# Designing a minibinder against truncated hemoglobin GlbO

A methionine at the very tip of the target chain is this site's most distinctive residue: it begins an extended tail that pairs with a strand of the binder. The target is GlbO, a group 2 truncated hemoglobin from Actinomycetes, and the 83-residue binder also rests helices against its folded body. Nothing here is measured in a lab: the structures are computed, and every effect is judged from the modelled interface.

Target sequence: MTIPISPVPGEPRRGPAQPEQKQQSLYDMVGEETFRRIVHEFYRRVPDDPVLGPMYPADDLDGAEDRLRWFLVQYWGGPQTFNERRGHPRLRMRHMNFPVTPEARDHWLTIMSQALATVDDEALPAPARAAVWDHMVRVADMLINRE

Starting binder: SAEEFKAAFFFGIDLLDVLDEMSQEEIVELFKDPKVARFFYYVQQALYGDNAIIPLKNAKIRFERDKDGNDYIHLLDLEGNEL

Predicted complex (target, then binder):
Amino acid sequence: MTIPISPVPGEPRRGPAQPEQKQQSLYDMVGEETFRRIVHEFYRRVPDDPVLGPMYPADDLDGAEDRLRWFLVQYWGGPQTFNERRGHPRLRMRHMNFPVTPEARDHWLTIMSQALATVDDEALPAPARAAVWDHMVRVADMLINRE
Amino acid sequence: SAEEFKAAFFFGIDLLDVLDEMSQEEIVELFKDPKVARFFYYVQQALYGDNAIIPLKNAKIRFERDKDGNDYIHLLDLEGNEL
């Protein structure tokens, strides 16, 4: 089966896939510690959130933190740890029936905004801060599965 | 289901681990939803590249970007034939 992919709204169209590696990635500019702190500060706040806390499995929060950090690091041009660590040993598809509503998305983004605020502008300059935030918003919007 | 697939990512579960538990018929049915296909492509294309082949336990997924910049997902069996 072949599925055509509609463009993501508001994202610039990418050209043919053959980049010459001449430019610094966002990861190269801001570093691993910046992403580690953002993701750590996000997951530190999740258990206390009245909407998100009940939705997240308490026994896998450390694993979820690692996977989100690896995802973002690789997305922004860092190490490919996310691709290299497939087959998480505790993965169990136990019918996750929690709805990702607009309310849940809003709580997720609020906590992510608080996490981003823990990093100063020297570590995360304004252009990079805006790019990371825009990506988070786009991902969170795509995750909504219930109205 | 599409809802369960998106919820897995929200909770930090690797989408490829989810797909590894699915049959070929279940994967085909899941990807009939264009929102699922777009979401999967958006998340995974940056990780794997524009023309990657992603091996799963029961299938393969191939990304394609053609000469005009159009993007496609191909669902393949383990021998590389279209599902």

Each mutant makes one or two replacements in the incumbent, the best binder so far.

1. What consequence do Y41W and A46P have for binding to the target? Predicted binding becomes stronger. Both sit in the binder's fourth helix and keep their partners, W41 lying against target I5 and P46 against target Y75. A broader ring or a more rigid backbone may improve the fit, but neither replacement is tested alone, and the contacts offer no clear explanation. Both carry forward in the new incumbent.

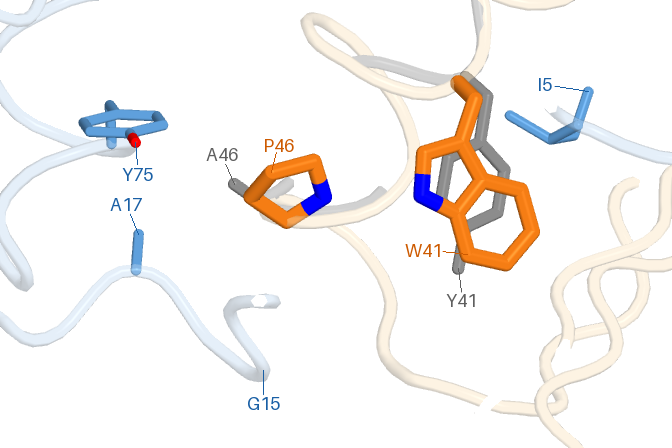
Y41W and A46P near target I5 and Y75, with old side chains gray, new ones orange and target residues blue. Each close-up shows one of several predicted models, with close polar atoms joined by dashes; a bond that most other predictions lack is treated as absent in the text.

2. Is it true that G12Y would leave binding unaffected? Yes, predicted binding is essentially unaffected. This binder loop position keeps its backbone hydrogen bond to target R67, and the new ring reaches target P57, L91 and M96. Meanwhile, binder E3 loses its hydrogen bond to target N145 and its salt bridge to target R146, which may cancel the gain. The incumbent stays.

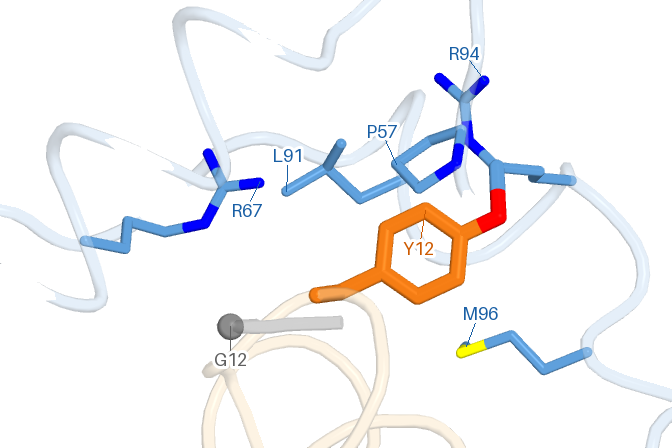
G12Y among target P57, R67, L91 and M96.

3. Briefly: V18Q and binding? No effect is predicted. The valine, in the binder's second helix, only grazes target M96, and glutamine only grazes target M93. A position so lightly engaged can probably accept a polar amide without burying it. The replacement is not kept.

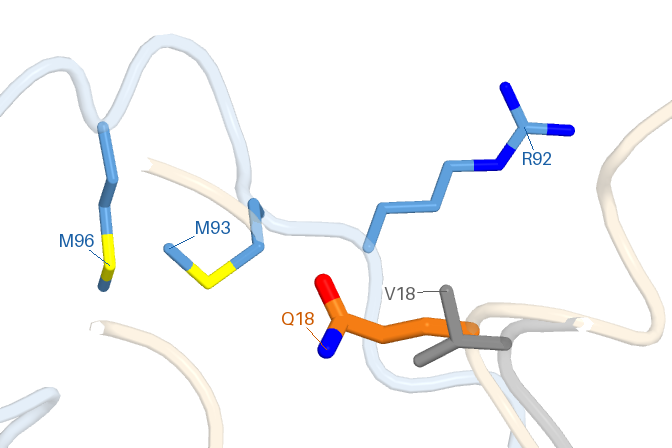
V18Q beside target R92, M93 and M96.

4. Are L56F and I73L likely to make the binder stickier toward the target? No, it is predicted to be less sticky. In the incumbent, loop residue L56 brushes target R86, while I73, in the third strand, pairs its backbone with target I3 and nestles against target I3 and I5. The mutant cannot be placed reliably on the target, so its contacts are unknown. Disturbed strand packing is plausible, but either replacement could be responsible, and both are dropped.

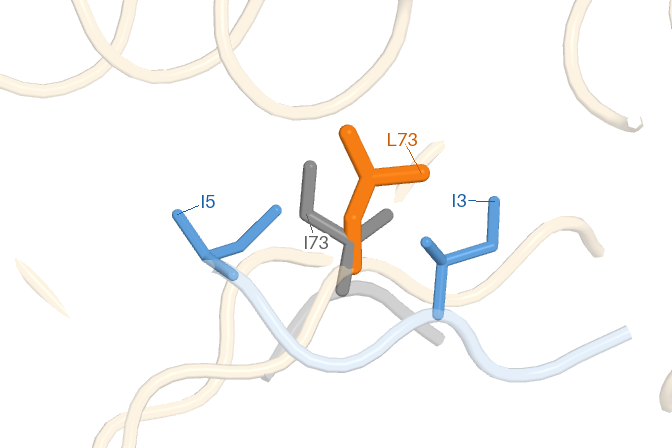
I73L beside target I3 and I5.

5. What do F9I and H74N do to binding? Modelled binding becomes weaker. F9, in the binder's first helix, covers a hydrophobic patch of target F71, V139 and L143, and H74, in its third strand, hydrogen bonds to target T2. Isoleucine may cover less of the patch, and asparagine may fall short of the threonine. With no dependable model of this complex, both ideas remain guesses. The incumbent stands.

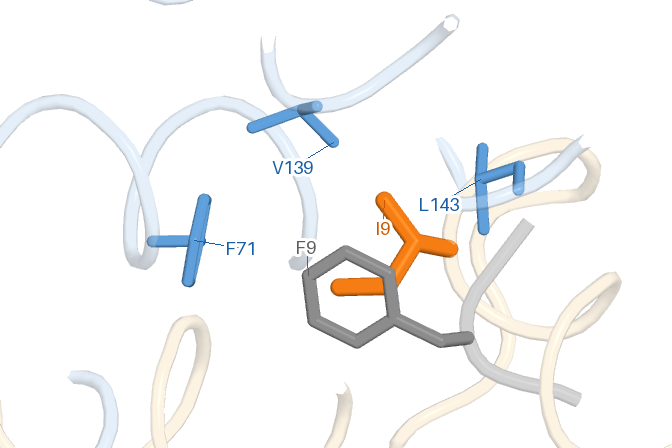
F9I facing target F71, V139 and L143.

6. Would I13L and L83Q leave binding unaffected? No, predicted binding drops. Binder loop residue 13 skims target R67 in either form, and at the binder's end Q83 makes a backbone hydrogen bond with target M1, which leucine hardly reaches in the incumbent. Elsewhere, binder E3 loses its bonds to target N145 and R146, but G12Y loses those without penalty, so the contacts leave the drop unexplained. Neither replacement is kept.

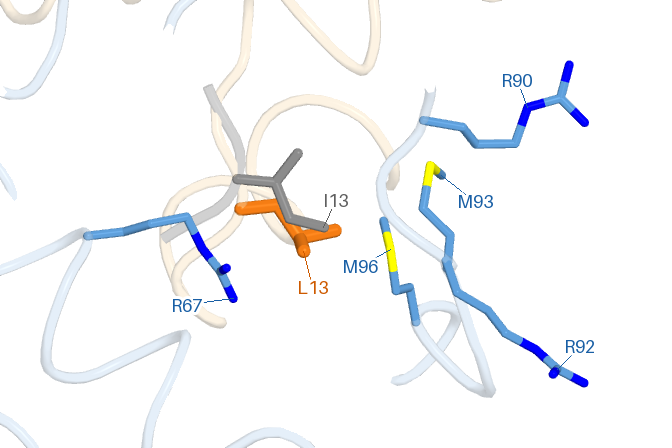
I13L near target R67, R92 and M93.

7. In short: L47F and binding? No effect, by prediction. Leucine in the binder's fourth helix sits among target F71, Q74, Y75 and F82, and phenylalanine meets the same residues. This largely aromatic pocket seems to have room for a bigger hydrophobic side chain without rewarding it. The incumbent keeps L47.

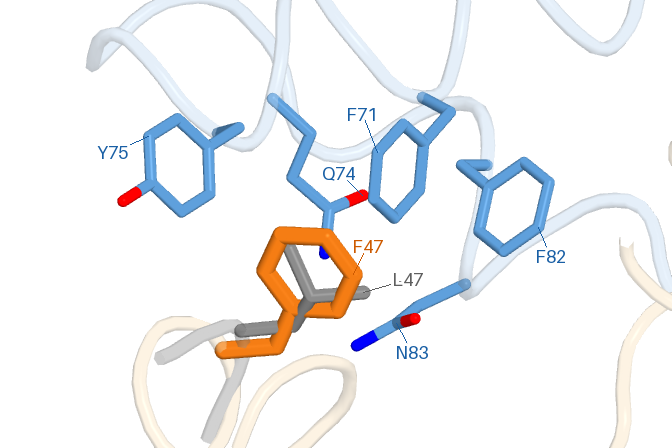
L47F among target F71, Q74, Y75 and F82.

8. Are Q45N and L47A likely to make the binder stickier? No, the prediction is a less sticky binder. Both shorten side chains of the fourth helix, where Q45 scarcely meets target G15 but L47 occupies the aromatic pocket. No trustworthy bound arrangement emerges. Alanine probably leaves the pocket underfilled, although a cost from Q45N cannot be excluded. The mutant is set aside.

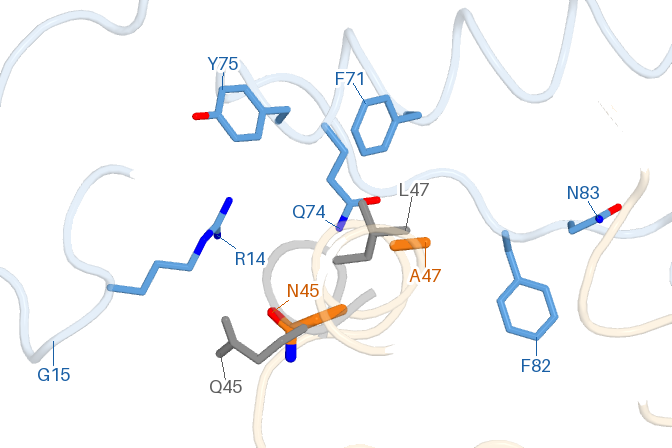
Q45N and L47A with target G15, F71, Q74, Y75 and F82.

9. What consequence do E4D and D20E have for binding? None to speak of; computed binding is about the same. In the binder's first helix, E4 rests on target M96, whereas the shorter D4 only brushes target M93, M96 and N97. In its second helix, either acid at position 20 forms a salt bridge with target R86. Preserving both charges may be why so little changes. The incumbent remains.

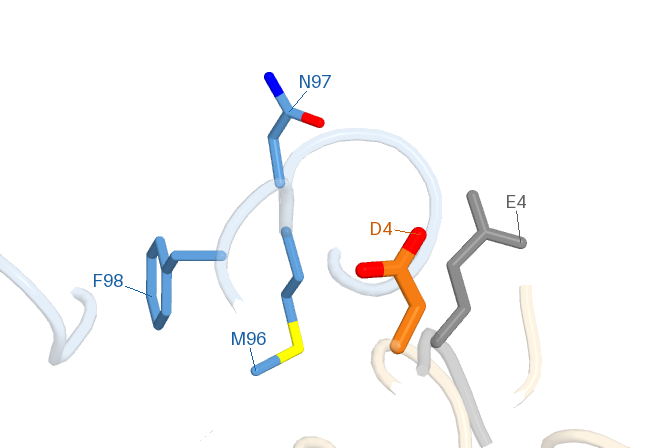
E4D near target M96, N97 and F98.

10. Is it true that V18I and F31W would leave binding unaffected? No, binding is expected to drop. Binder V18 is marginal to the interface, while F31, in the third helix, leans on I3 of the target's tail. The bulkier tryptophan might crowd that spot, but the mutant's placement is uncertain and isoleucine could also contribute. Neither is carried forward.

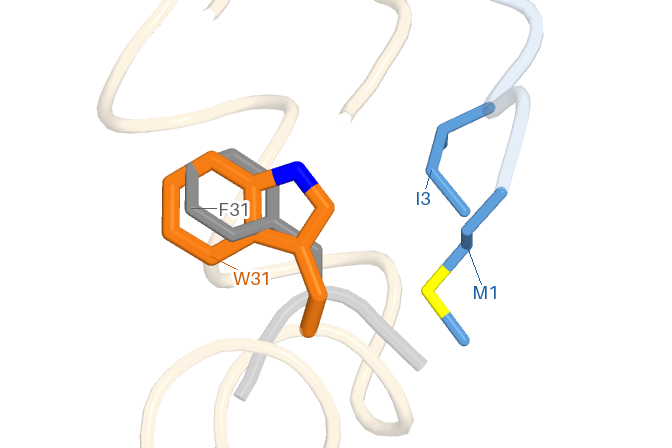
F31W beside target M1 and I3.

11. Briefly: F9R with D71N, and binding? The pair impairs predicted binding. Binder F9 lies on the hydrophobic patch, and D71, in the third strand, pairs with target I5 through backbone atoms that asparagine also has. The mutant yields no reliable complex. Burying arginine's charge seems the likelier problem, and both mutants lacking F9 fare worse, though each carries a second replacement. The incumbent holds.

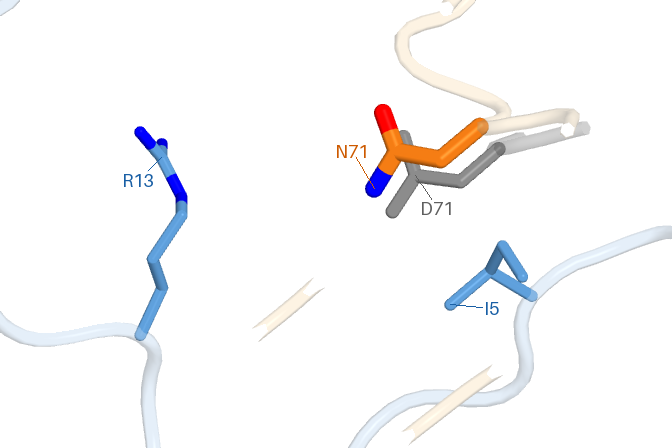
D71N near target I5 and R13.

12. Are A7K and F10L likely to make the binder stickier? No, its predicted grip is about the same. In the binder's first helix, K7 keeps alanine's contact with target M96, extends to target P99 and V100, and hydrogen bonds to the backbone of target F98. L10 still meets target W108 and L143 and gains a backbone hydrogen bond to target Y56, but gives up phenylalanine's packing against target M55, Y56 and V100. Gains and losses may balance, and neither replacement is adopted.

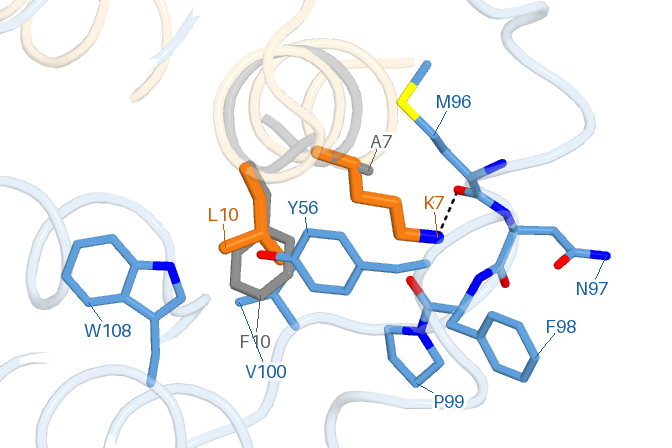
A7K and F10L with target Y56, M96, F98, V100 and W108.

13. How do A8N and F10V change binding to the target? Predicted binding becomes stronger. In the binder's first helix, A8 touches target M96, but N8 has no lasting partner, and V10 retains only target Y56 and L143 from phenylalanine's neighbors. Target N145 now engages binder K6 and K35 instead of binder E3. A smaller residue at position 10 may let the helix settle differently, or asparagine may help indirectly; the contacts do not decide it. This mutant becomes the incumbent.

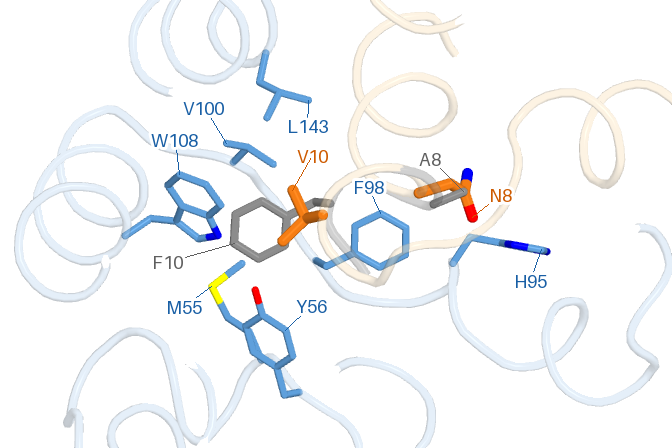
A8N and F10V with target M55, Y56, V100, W108 and L143.

14. Would V43Q leave binding unaffected? No, predicted binding falls sharply. V43, in the binder's fourth helix, presses against target V139 on the hydrophobic patch, and the mutant finds no convincing position on the target. Glutamine is longer and polar, so it probably crowds a surface that offers its amide no hydrogen bonds. Valine stays.

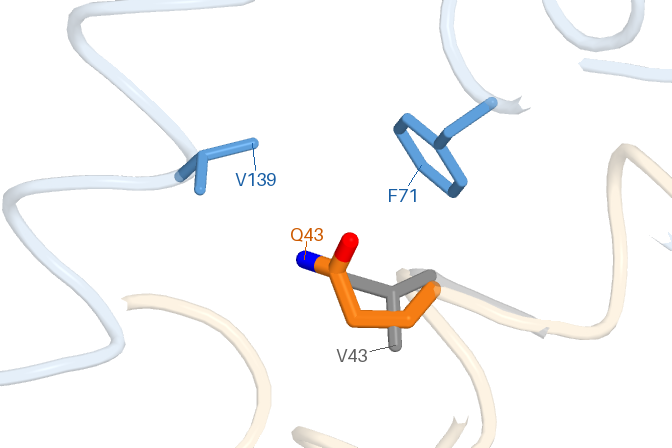
V43Q facing target F71 and V139.

15. E4D alone, and binding? It improves predicted binding. E4 has no consistent target contact in this incumbent, whereas D4 lies against target N97 and forms a salt bridge with target R146. Nearby, binder E3 regains its backbone hydrogen bond to target N145. The same replacement brings no gain in mutant 9, so its value may depend on N8 and V10, or D20E may mask it there. D4 joins the incumbent.

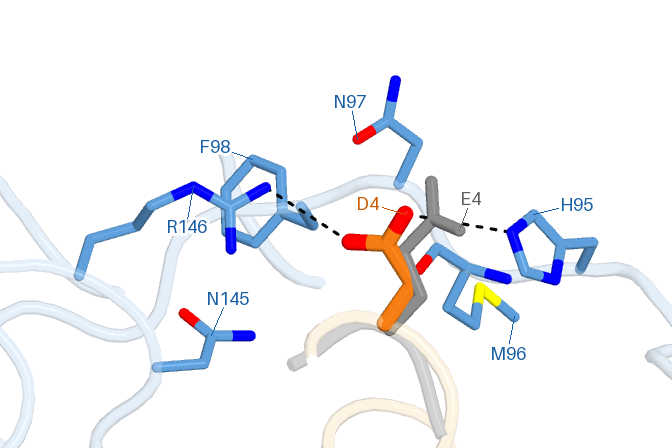
E4D near target N97, N145 and R146.

16. With D4 in place, is V43Q likely to make the binder stickier? No, it is predicted to be far less sticky. Binder V43 now rests against target F71, another part of the same patch, and the glutamine mutant again cannot be positioned with confidence. The new salt bridge apparently cannot make up for a polar group at this spot. The incumbent is unchanged.

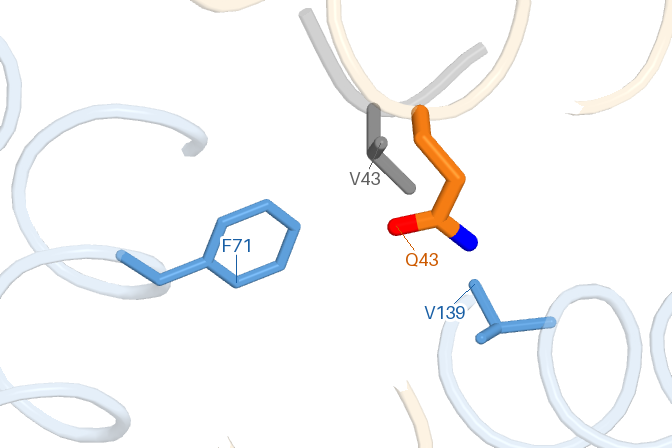
V43Q beside target F71 and V139.

17. What consequence does I73L alone have for binding? Computed binding becomes much weaker. Binder I73 pairs with the target's tail and fits against target I3 and I5; with leucine, no reliable complex is found. Isoleucine branches next to the backbone and favors strands, so its shape probably matters as well as its hydrophobicity. This suggests that I73L could also account for the decline in mutant 4. Isoleucine is retained.

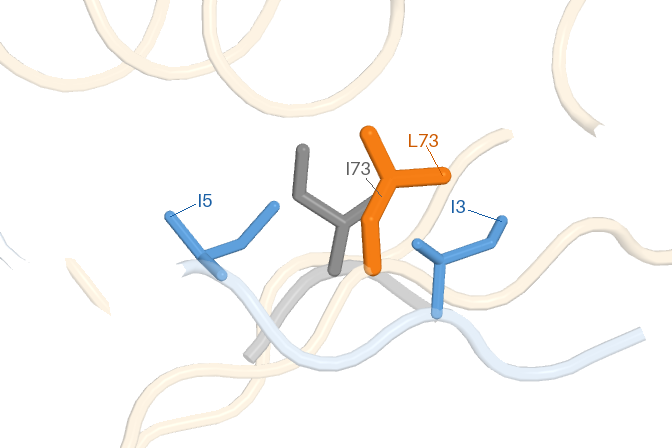
I73L alongside target I3 and I5.

18. Is it true that D20E and V43Q would leave binding unaffected? No, modelled binding drops steeply. In the incumbent, D20 forms a salt bridge with target R86 and V43 contacts target F71, while the mutant's arrangement is too uncertain to read. V43Q is the probable cause, since it is very damaging alone and D20E is tolerated in mutant 9. Both are discarded.

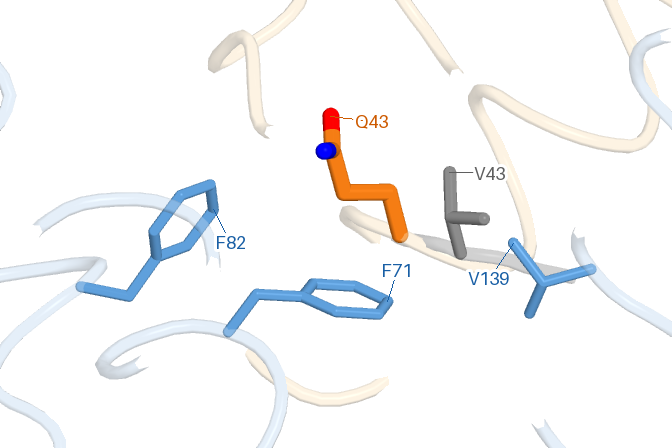
V43Q with target F71, F82 and V139.

19. Briefly: R38F and binding? It greatly impairs predicted binding. R38, in the binder's fourth helix, touches both V8 in the target's tail and M142 in the target's body. A rigid ring may be unable to follow arginine's flexible reach between them, or the lost charge may matter. No dependable bound structure is available to tell these apart, and the incumbent stays.

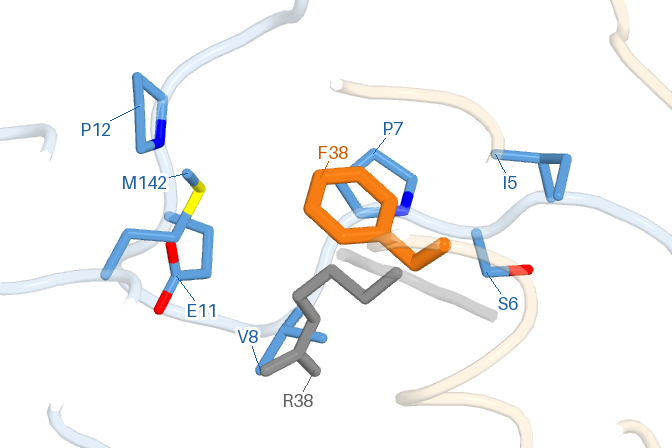
R38F near target V8, E11 and M142.

The best design overall carries E4D, A8N, F10V, Y41W and A46P. It is predicted to bind far better than the starting binder, and its interface is modelled with confidence.

Final binder: SAEDFKANFVFGIDLLDVLDEMSQEEIVELFKDPKVARFFWYVQQPLYGDNAIIPLKNAKIRFERDKDGNDYIHLLDLEGNEL

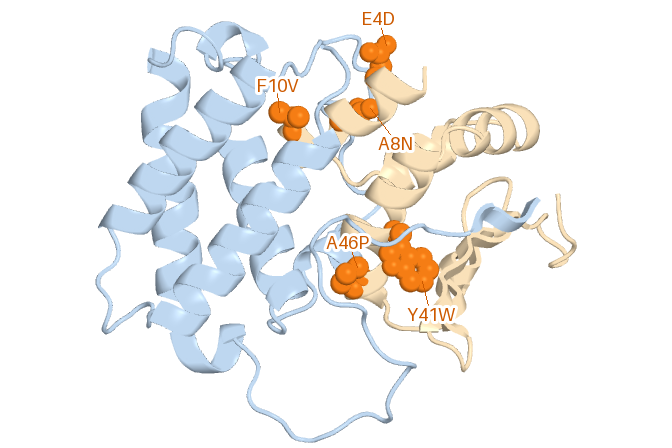
The whole final complex, with the target pale blue, the binder pale orange and side chains that differ from the start as orange spheres.

What does this target want from a binder? The predictions favor one that holds both its tail and its body. Along the tail, binder D71, I73 and L75 pair backbones with target I5, I3 and M1, and position 73 strongly prefers isoleucine to leucine. On the body, binder F9, V43 and L47 supply hydrophobic side chains around target F71. The results point to an aromatic ring at 9, a compact nonpolar residue at 43, and leucine or phenylalanine at 47. Binder R38 spans tail and body and is best left as arginine.

Around that core, the favored design offers acids to the target's arginines, with binder D4 meeting target R146 and either acid at binder position 20 meeting target R86. The binder's W41 and P46 are favored as a pair, as are N8 and V10. The predictions argue most clearly against V43Q, I73L and R38F, and more tentatively, from paired replacements, against losing F9, enlarging F31 or shrinking L47. Extra contacts alone, as with binder Y12 or K7, bring no predicted gain.